The target is tRNA threonylcarbamoyladenosine biosynthesis protein TsaE, from Gammaproteobacteria.

Target sequence: MKSILVNDEEQMYQFAKEYAQQLKPGQIIYLYGDLGAGKTTFVKGILKALGYTGNVKSPTYTLVESYEFDKFDIYHFDLYRLADPEELEWIGARDYFNQKDICFIEWPEKGKGFLPLNTTKVHIKYLAQGRQVDFY

Starting minibinder sequence: MTRSERKRIVAELNQEMLDVYREHKPLLKSEEGLQRFKAMLRHLARKVRTGAAVSPAGRRKFRRMLEEIRRKTRAGGISREDLERFLAQ

Folding the sequences together gives this model.
């Protein structure tokens, strides 16, 4: 387990840039942290670091947003509003979990039983000033 | 069709299925009815996954079948015969 301190949004983007350099094909990343902790900001930072120039939309209502790159796609899930885990079937979640594309999943506990088990994790915790980011 | 356009259409169809699931699941009071409802939705999900529902004609058929699910559920449930006819489409 590794930990860093992030004092503001710009430092979150710098961490995201470094994290993006280590992404592997088919990687599933669980994102933990309370509301507003920086999970979506981290994903925006990843997309920016990979060259995405469009508007990054929150997937809170759509449950998933997709971003196309030359060799793979990135899928960003936000399961906060998931009513039960079986709903993942209807949004086609199974098709996003493959050995090529990369998934970032906010609130993965909401989808227990319907999500991949072999994952890497990023946990963003509030501090009095800034955030602590644990990743493993 | 571009990869981007296909993904947008697939996302729309999946959202329509999710909306029906959320709106109609509470109306089903028996385990048999619930399982038949889910089986109908899975049949539509397969049409989206295989691409059969993506063309304009496929989307129209998908939406007619989805409306059939809404109507049968609201009318008191889904019989075994309802499911068999649905799966033949």
């Amino acid at each position: 387990m590794k930990s860093i301190l992030v004092n503001d949004e710009e430092q979150m983007y710098q961490f995201a840039k470094e994290y993006a350099q280590q992404l592997k094909p088919g990687q599933i990343i669980y994102l933990y942290g309370d509301l507003g902790a920086g999970k979506t900001t981290f994903v925006k930072g990843i997309l920016k670091a990979l060259g995405y120039t469009g508007n990054v939309k929150s997937p809170t209502y759509t449950l998933v947003e997709s971003y196309e790159f030359d060799k793979f796609d990135i899928y960003h899930f936000d399961l906060y509003r998931l009513a039960d885990p079986e709903e993942l079937e209807w949004i086609g979640a199974r098709d996003y979990f493959n050995q090529k594309d990369i998934c970032f999943i906010e609130w993965p506990e909401k989808g227990k039983g319907f999500l991949p088990l072999n994952t890497t994790k990023v946990h963003i915790k509030y501090l009095a000033q800034g955030r602590q980011v644990d990743f493993y | 069709m571009t990869r981007s356009e296909r993904k947008r259409i697939v996302a729309e169809l999946n959202q329509e299925m999710l909306d029906v699931y959320r709106e109609h699941k509470p109306l089903l009071k028996s385990e048999e009815g619930l399982q038949r409802f889910k089986a109908m939705l899975r049949h539509l999900a397969r049409k989206v996954r295989t691409g059969a529902a993506v063309s304009p004609a496929g989307r129209r058929k998908f939406r007619r079948m989805l409306e059939e699910i809404r109507r049968k559920t609201r009318a008191g449930g889904i019989s075994r015969e309802d499911l068999e006819r649905f799966l033949a489409q």

Every structure and every shift in binding described here comes from computation, not from measurement.

Which way does affinity for the target move with M17L and Y21E together? Sharply downward, by prediction. In the binder's first helix, M17 only grazes target W90, while Y21 hydrogen-bonds to target D84 and E86 and rests against E87 and W90. The new design cannot be placed reliably on the target. A glutamate among those acids probably meets repulsion, although the effects of the paired replacements cannot be separated. The starting sequence remains the template, meaning the best design so far, on which each new one is built.

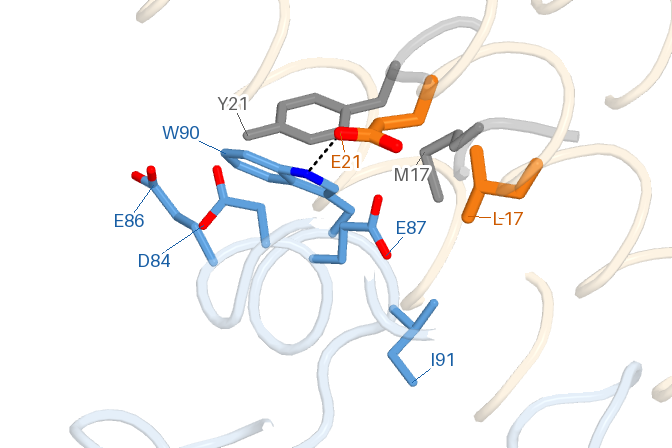
Y21E and M17L beside target D84, E86, E87, W90 and I91, with old side chains in gray, new ones in orange and target residues in blue. Here and below, any dashes link polar atoms that lie close in one sampled model; the discussion ignores those that don't recur across predictions.

Would T50S make this binder worse at binding the target, or better? Neither, the prediction says. Threonine at this spot in the second helix has no lasting contact with the target, and neither does serine, so the missing methyl group appears to matter little. The template keeps T50.

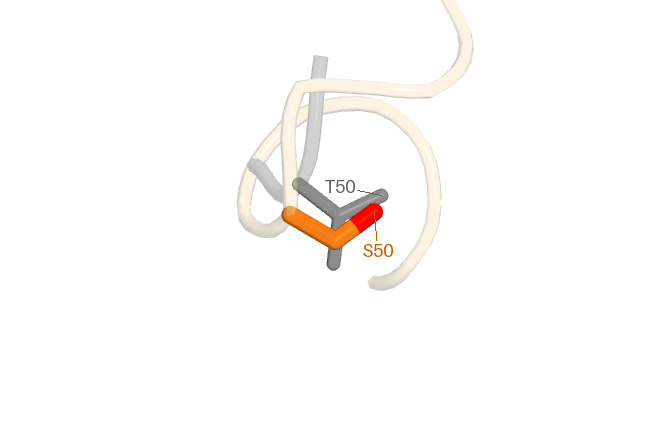
T50S, with no target residue near enough to draw.

Is the pair L18I and L41A bad news for binding? Yes, predicted binding suffers badly. L18, in the first helix, lies against target L63, E87 and W90, whereas isoleucine meets I91 instead. In the second helix, alanine at 41 still touches target W90 as leucine does, but binder R42 loses its contact with that ring. Changing the branching of one side chain and shortening another plausibly loosens the fit around W90, though neither can be blamed alone.

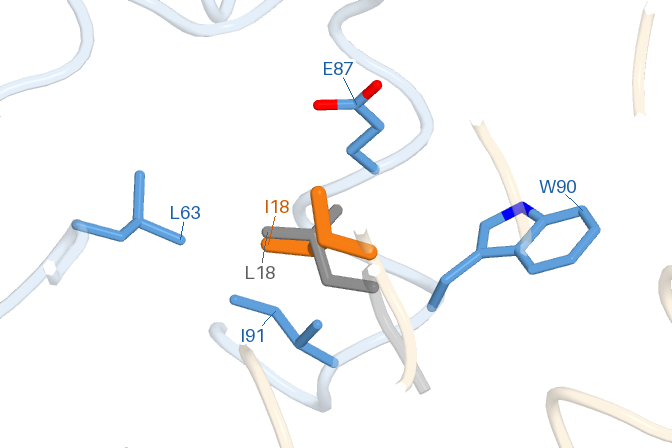
L18I with target L63, E87, W90 and I91.

Could E31P boost the binder's affinity? No, binding is expected to stay about level. Neither glutamate nor proline at this second-helix position keeps up any contact with the target. Proline often disturbs a helix, but this site seems to tolerate it. The replacement is not carried forward.

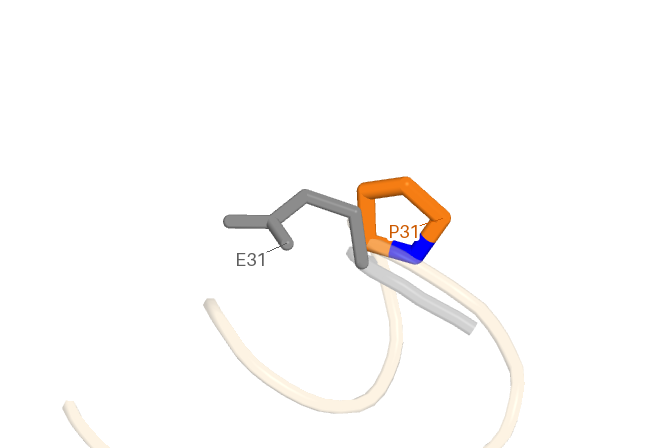
E31P, too far from the target for any of its residues to appear.

True or false: the Y21V design would outperform the template in binding the target. False, it is predicted to fall far short. With valine in place of the tyrosine that reaches target D84, E86, E87 and W90, no trustworthy bound arrangement emerges. This time position 21 changes alone, which suggests that the site depends on tyrosine's long aromatic ring, its hydrogen-bonding hydroxyl, or both.

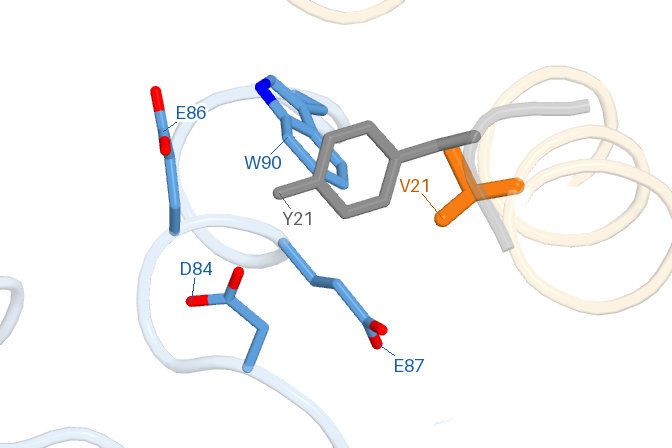
Y21V with target D84, E86, E87 and W90.

In which direction does H24M take the affinity? Upward, according to the calculation. Position 24 lies in the first helix, and neither histidine nor methionine there engages the target consistently, so the contacts do not explain the gain. The H24M design becomes the template.

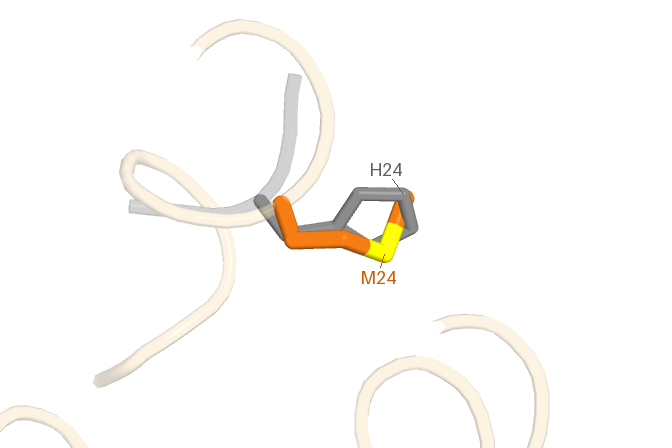
H24M, with no target residue within drawing distance.

Suppose we make K38H: is binding better or worse? Much worse, as modelled. From the second helix, K38 forms a salt bridge with target E86 and leans on both E86 and W90. Histidine only brushes them, and binder R42 stops packing against target E89. Being shorter and mostly uncharged, histidine probably supplies neither lysine's reach nor its attraction to the acid. K38 stays.

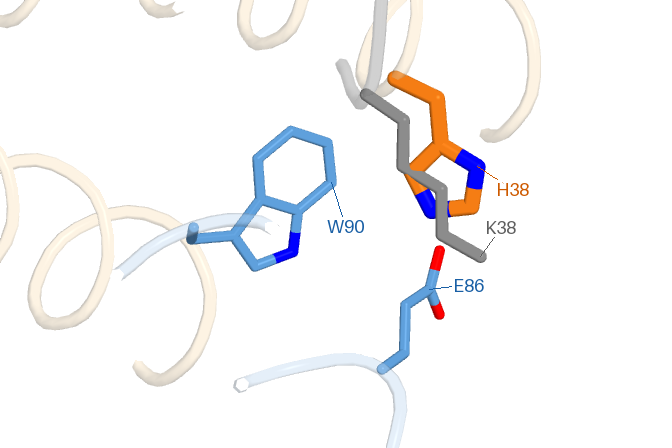
K38H with target E86 and W90.

Does K25F spell trouble for binding? Yes, the computed loss is large. K25, in the first helix, pairs its charge with target D84, while phenylalanine finds no stable partner. Elsewhere, binder R49 gains packing against target D95 and binder R42 loses it against target E89. The likely lesson is that this acidic edge has more use for a positive charge than for a hydrophobic ring.

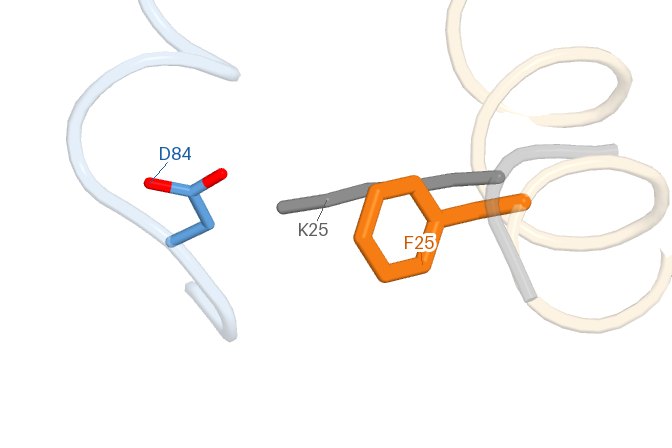
K25F with target D84.

Might R22P strengthen the binder's hold? No, it is predicted to weaken it greatly. R22 hydrogen-bonds to the backbone of target R81 and lies along E87, forming a salt bridge with it. Proline does none of this, and may also distort the first helix. Other contacts rearrange: binder K38 replaces K25 as the partner of target D84, binder Y21 trades target E87 for A83, and binder N14 loses its hydrogen bond to target I91.

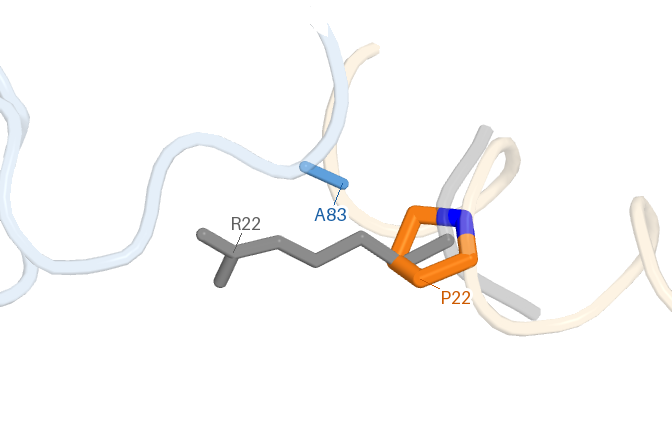
R22P with target A83, the old binder laid onto the new pose.

True or false: K7P with R42K would beat the template. False, this design is expected to bind far less well. K7, in the first helix, makes a salt bridge to target D73 and a hydrogen bond to Y75, which proline gives up. R42, in the second helix, makes salt bridges to target E86 and E89 and presses against E89 and W90; lysine keeps only the W90 contact, despite its positive charge. Either replacement, or both, could account for the drop.

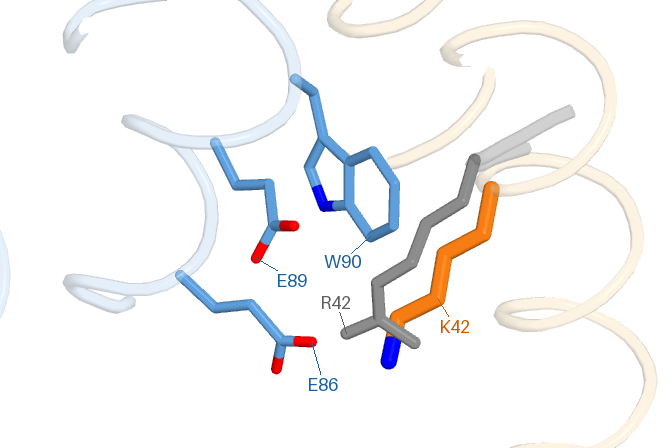
R42K with target E86, E89 and W90.

Where does affinity go with R42H alone? Downward, in the prediction. Histidine still sits against target E89 and W90, but the salt bridges to E86 and E89 disappear. Since the packing survives, arginine's charge pairing is probably what the design misses. The template keeps R42.

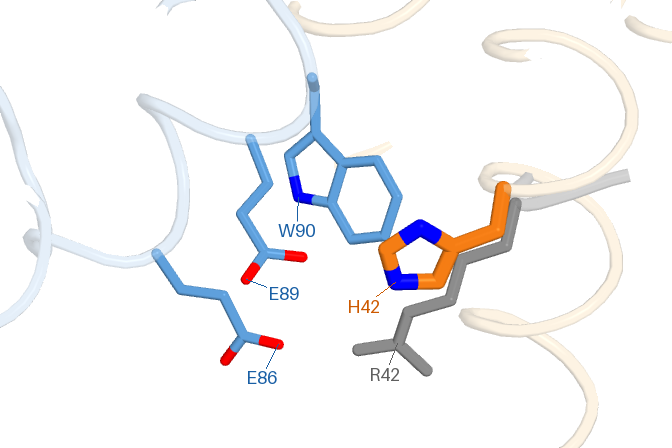
R42H with target E86, E89 and W90.

Would L18R help binding or hurt it? The calculation says it hurts a great deal. In the current template, L18 nestles against target L63, E87 and I91. Arginine keeps touching L63 and I91 and even adds a salt bridge to E87. A reasonable inference is that fitting a long, charged side chain into this partly hydrophobic spot costs more than the bridge repays.

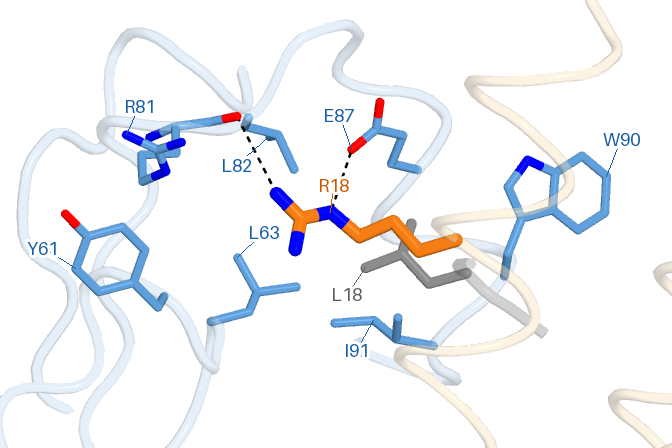
L18R among target Y61, L63, R81, L82, E87, W90 and I91.

Are N14H and M17L together bad news for binding? No, good news: predicted binding rises. N14, in the first helix, touches target I91 and hydrogen-bonds to its backbone. Histidine preserves those interactions and extends its packing to target W90 and G92. Leucine at 17, like methionine, merely skims W90. The broader contact of the histidine ring is an attractive explanation, but neither replacement is tested alone. Both join H24M in the template.

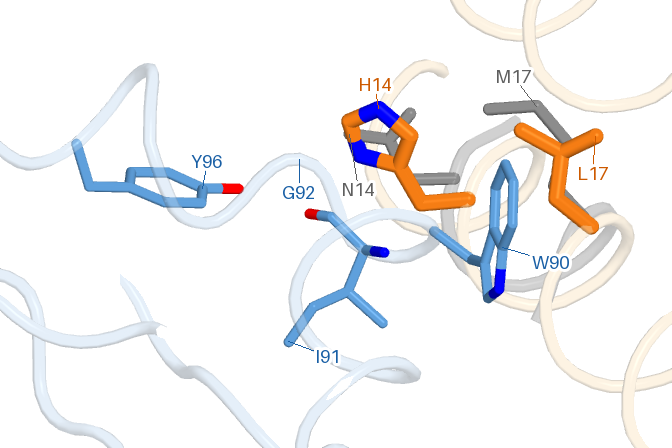
N14H and M17L with target W90, I91, G92 and Y96.

Could L17Q with A45K raise the affinity? No, the pair is expected to lower it. Glutamine at 17 stays at the fringe of target W90, as leucine does. A45, in the second helix, has no regular partner, whereas lysine lies against target E89, forms a salt bridge with it and hydrogen-bonds to its backbone. Meanwhile binder H14 loses its packing with target G92. Which replacement does the harm is unclear, but added contacts evidently do not guarantee a better design.

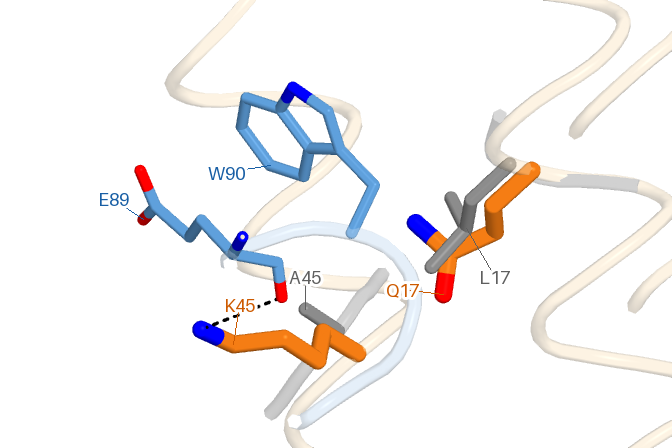
A45K and L17Q with target E89 and W90.

True or false: K38E would bind better than the template. False, it is modelled as binding worse. Glutamate retains the contact with target W90, but the salt bridge to E86 gives way to neighbouring negative charges, which presumably repel. The loss is milder than with K38H on the earlier template, perhaps because glutamate preserves the W90 packing that histidine largely surrenders.

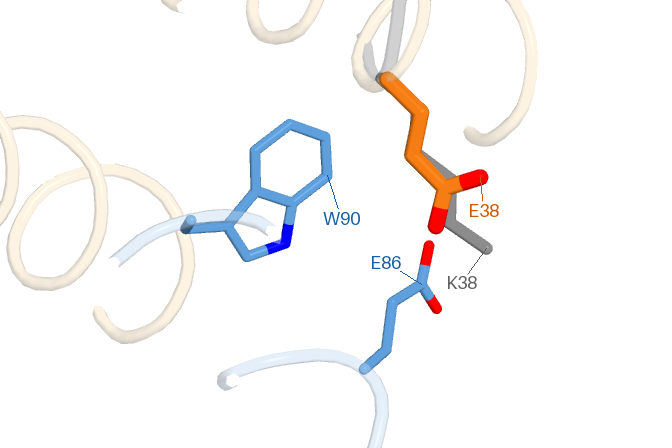
K38E with target E86 and W90.

How does affinity respond to R3A and Y21L? It falls steeply, by prediction. R3, early in the first helix, rests on target E68, makes salt bridges to E68 and D73, and hydrogen-bonds to the backbone of F69. With it and the tyrosine at 21 replaced, the binder settles into no dependable position. The outcome fits a need for Y21, though the loss of R3 may contribute too.

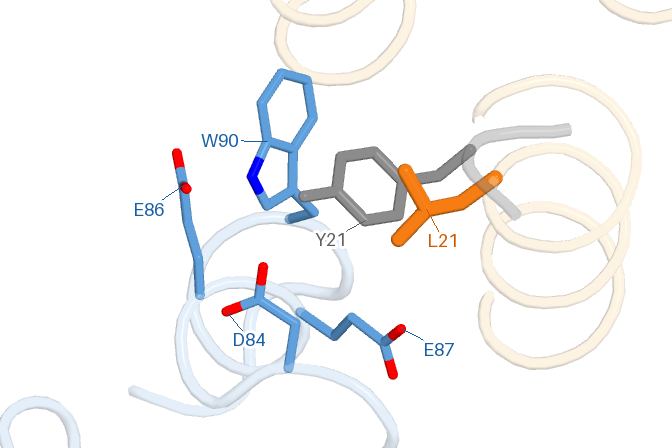
Y21L with target D84, E86, E87 and W90.

Is the binder better or worse off with L41I? Worse off, in computed binding. Both leucine and isoleucine contact target W90, but in the new design binder Y21 loses its hydrogen bond to target E86. Isoleucine branches closer to the backbone and may fit less comfortably beside the ring, although the contacts leave the cause unsettled. L41 stays.

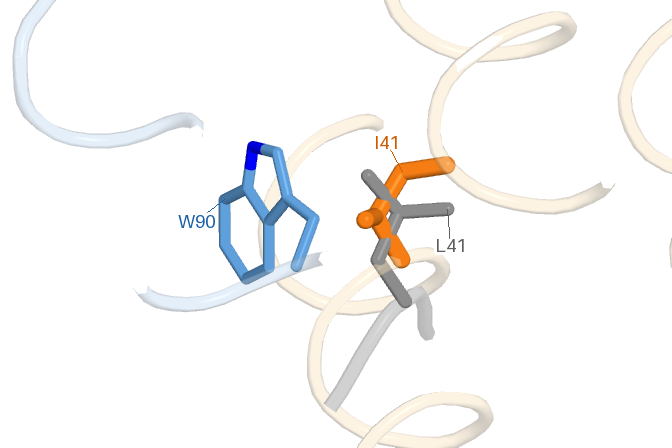
L41I with target W90.

Is A39G a setback for binding? No, the prediction is roughly unchanged. Neither alanine nor glycine at this second-helix site holds on to the target. The hydrogen bond from binder Y21 to target E86 vanishes here too, so its loss alone is unlikely to explain the L41I result. The template retains A39.

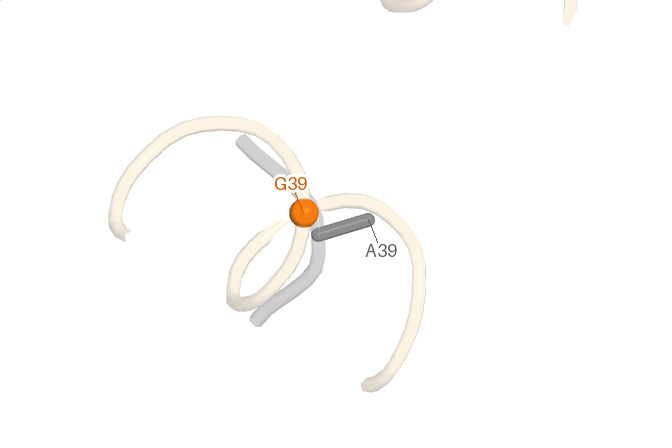
A39G, with no target residue close enough to show.

Can K7H and Y21I tighten binding? No, they are predicted to weaken it severely. Histidine at 7 gives up the salt bridge to target D73 and only grazes Y52, E65 and S66. Of tyrosine's partners, isoleucine at 21 retains just target W90. The whole binder shifts: its A11 and H14 meet target T62, its K25 pairs with target E86, and its R3 loses the salt bridges to target E68 and D73. The blame cannot be divided, but again a design lacking Y21 fares poorly.

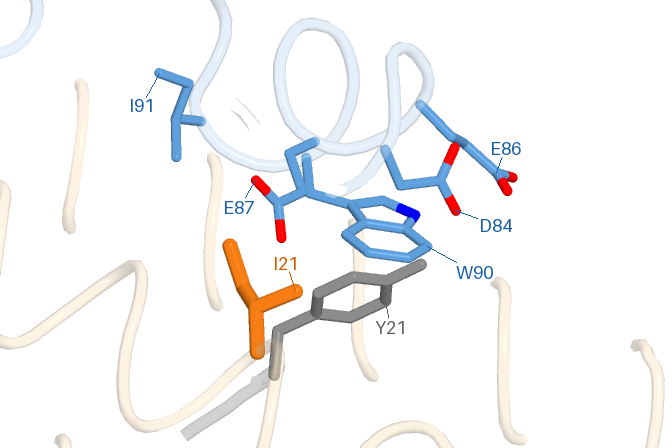
Y21I with target D84, E86, E87, W90 and I91.

The best design overall carries N14H, M17L and H24M, and is predicted to bind far better than the starting one, with a confidently modelled interface.

Final sequence: MTRSERKRIVAELHQELLDVYREMKPLLKSEEGLQRFKAMLRHLARKVRTGAAVSPAGRRKFRRMLEEIRRKTRAGGISREDLERFLAQ

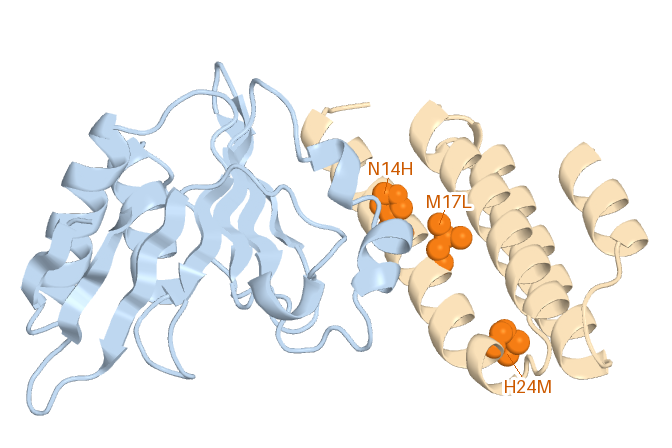
The whole final complex, with the target in pale blue, the binder in pale orange and the side chains that differ from the start as orange spheres.

So what does this target want from a binder? The predictions favor a close fit around target W90 and I91, bordered by positive charges that meet target D84, E86, E87 and E89. At the centre, they favor tyrosine at binder position 21, offering both a ring and a hydroxyl, and leucines at 18 and 41. Around these, they favor arginine at 22 for target E87, lysine at 25 for D84, lysine at 38 for E86, and arginine at 42 for E86 and E89.

Histidine at binder position 14, spanning target W90, I91 and G92, is favored in company with leucine at 17, and methionine at 24 helps for reasons the contacts do not reveal. Binder R3 and K7 reach another acidic patch at target E68 and D73, though neither is replaced alone. Binder S4 and R49 add contacts with target E68 and D95, respectively, whose worth is untested.

The predictions argue against replacing Y21, putting a charge at 18, reshaping the leucine at 41, removing or reversing the bordering positive charges, and placing proline at contact sites in the first helix. The replacements tried at 31, 39 and 50, which lack steady contact with the target, make little predicted difference.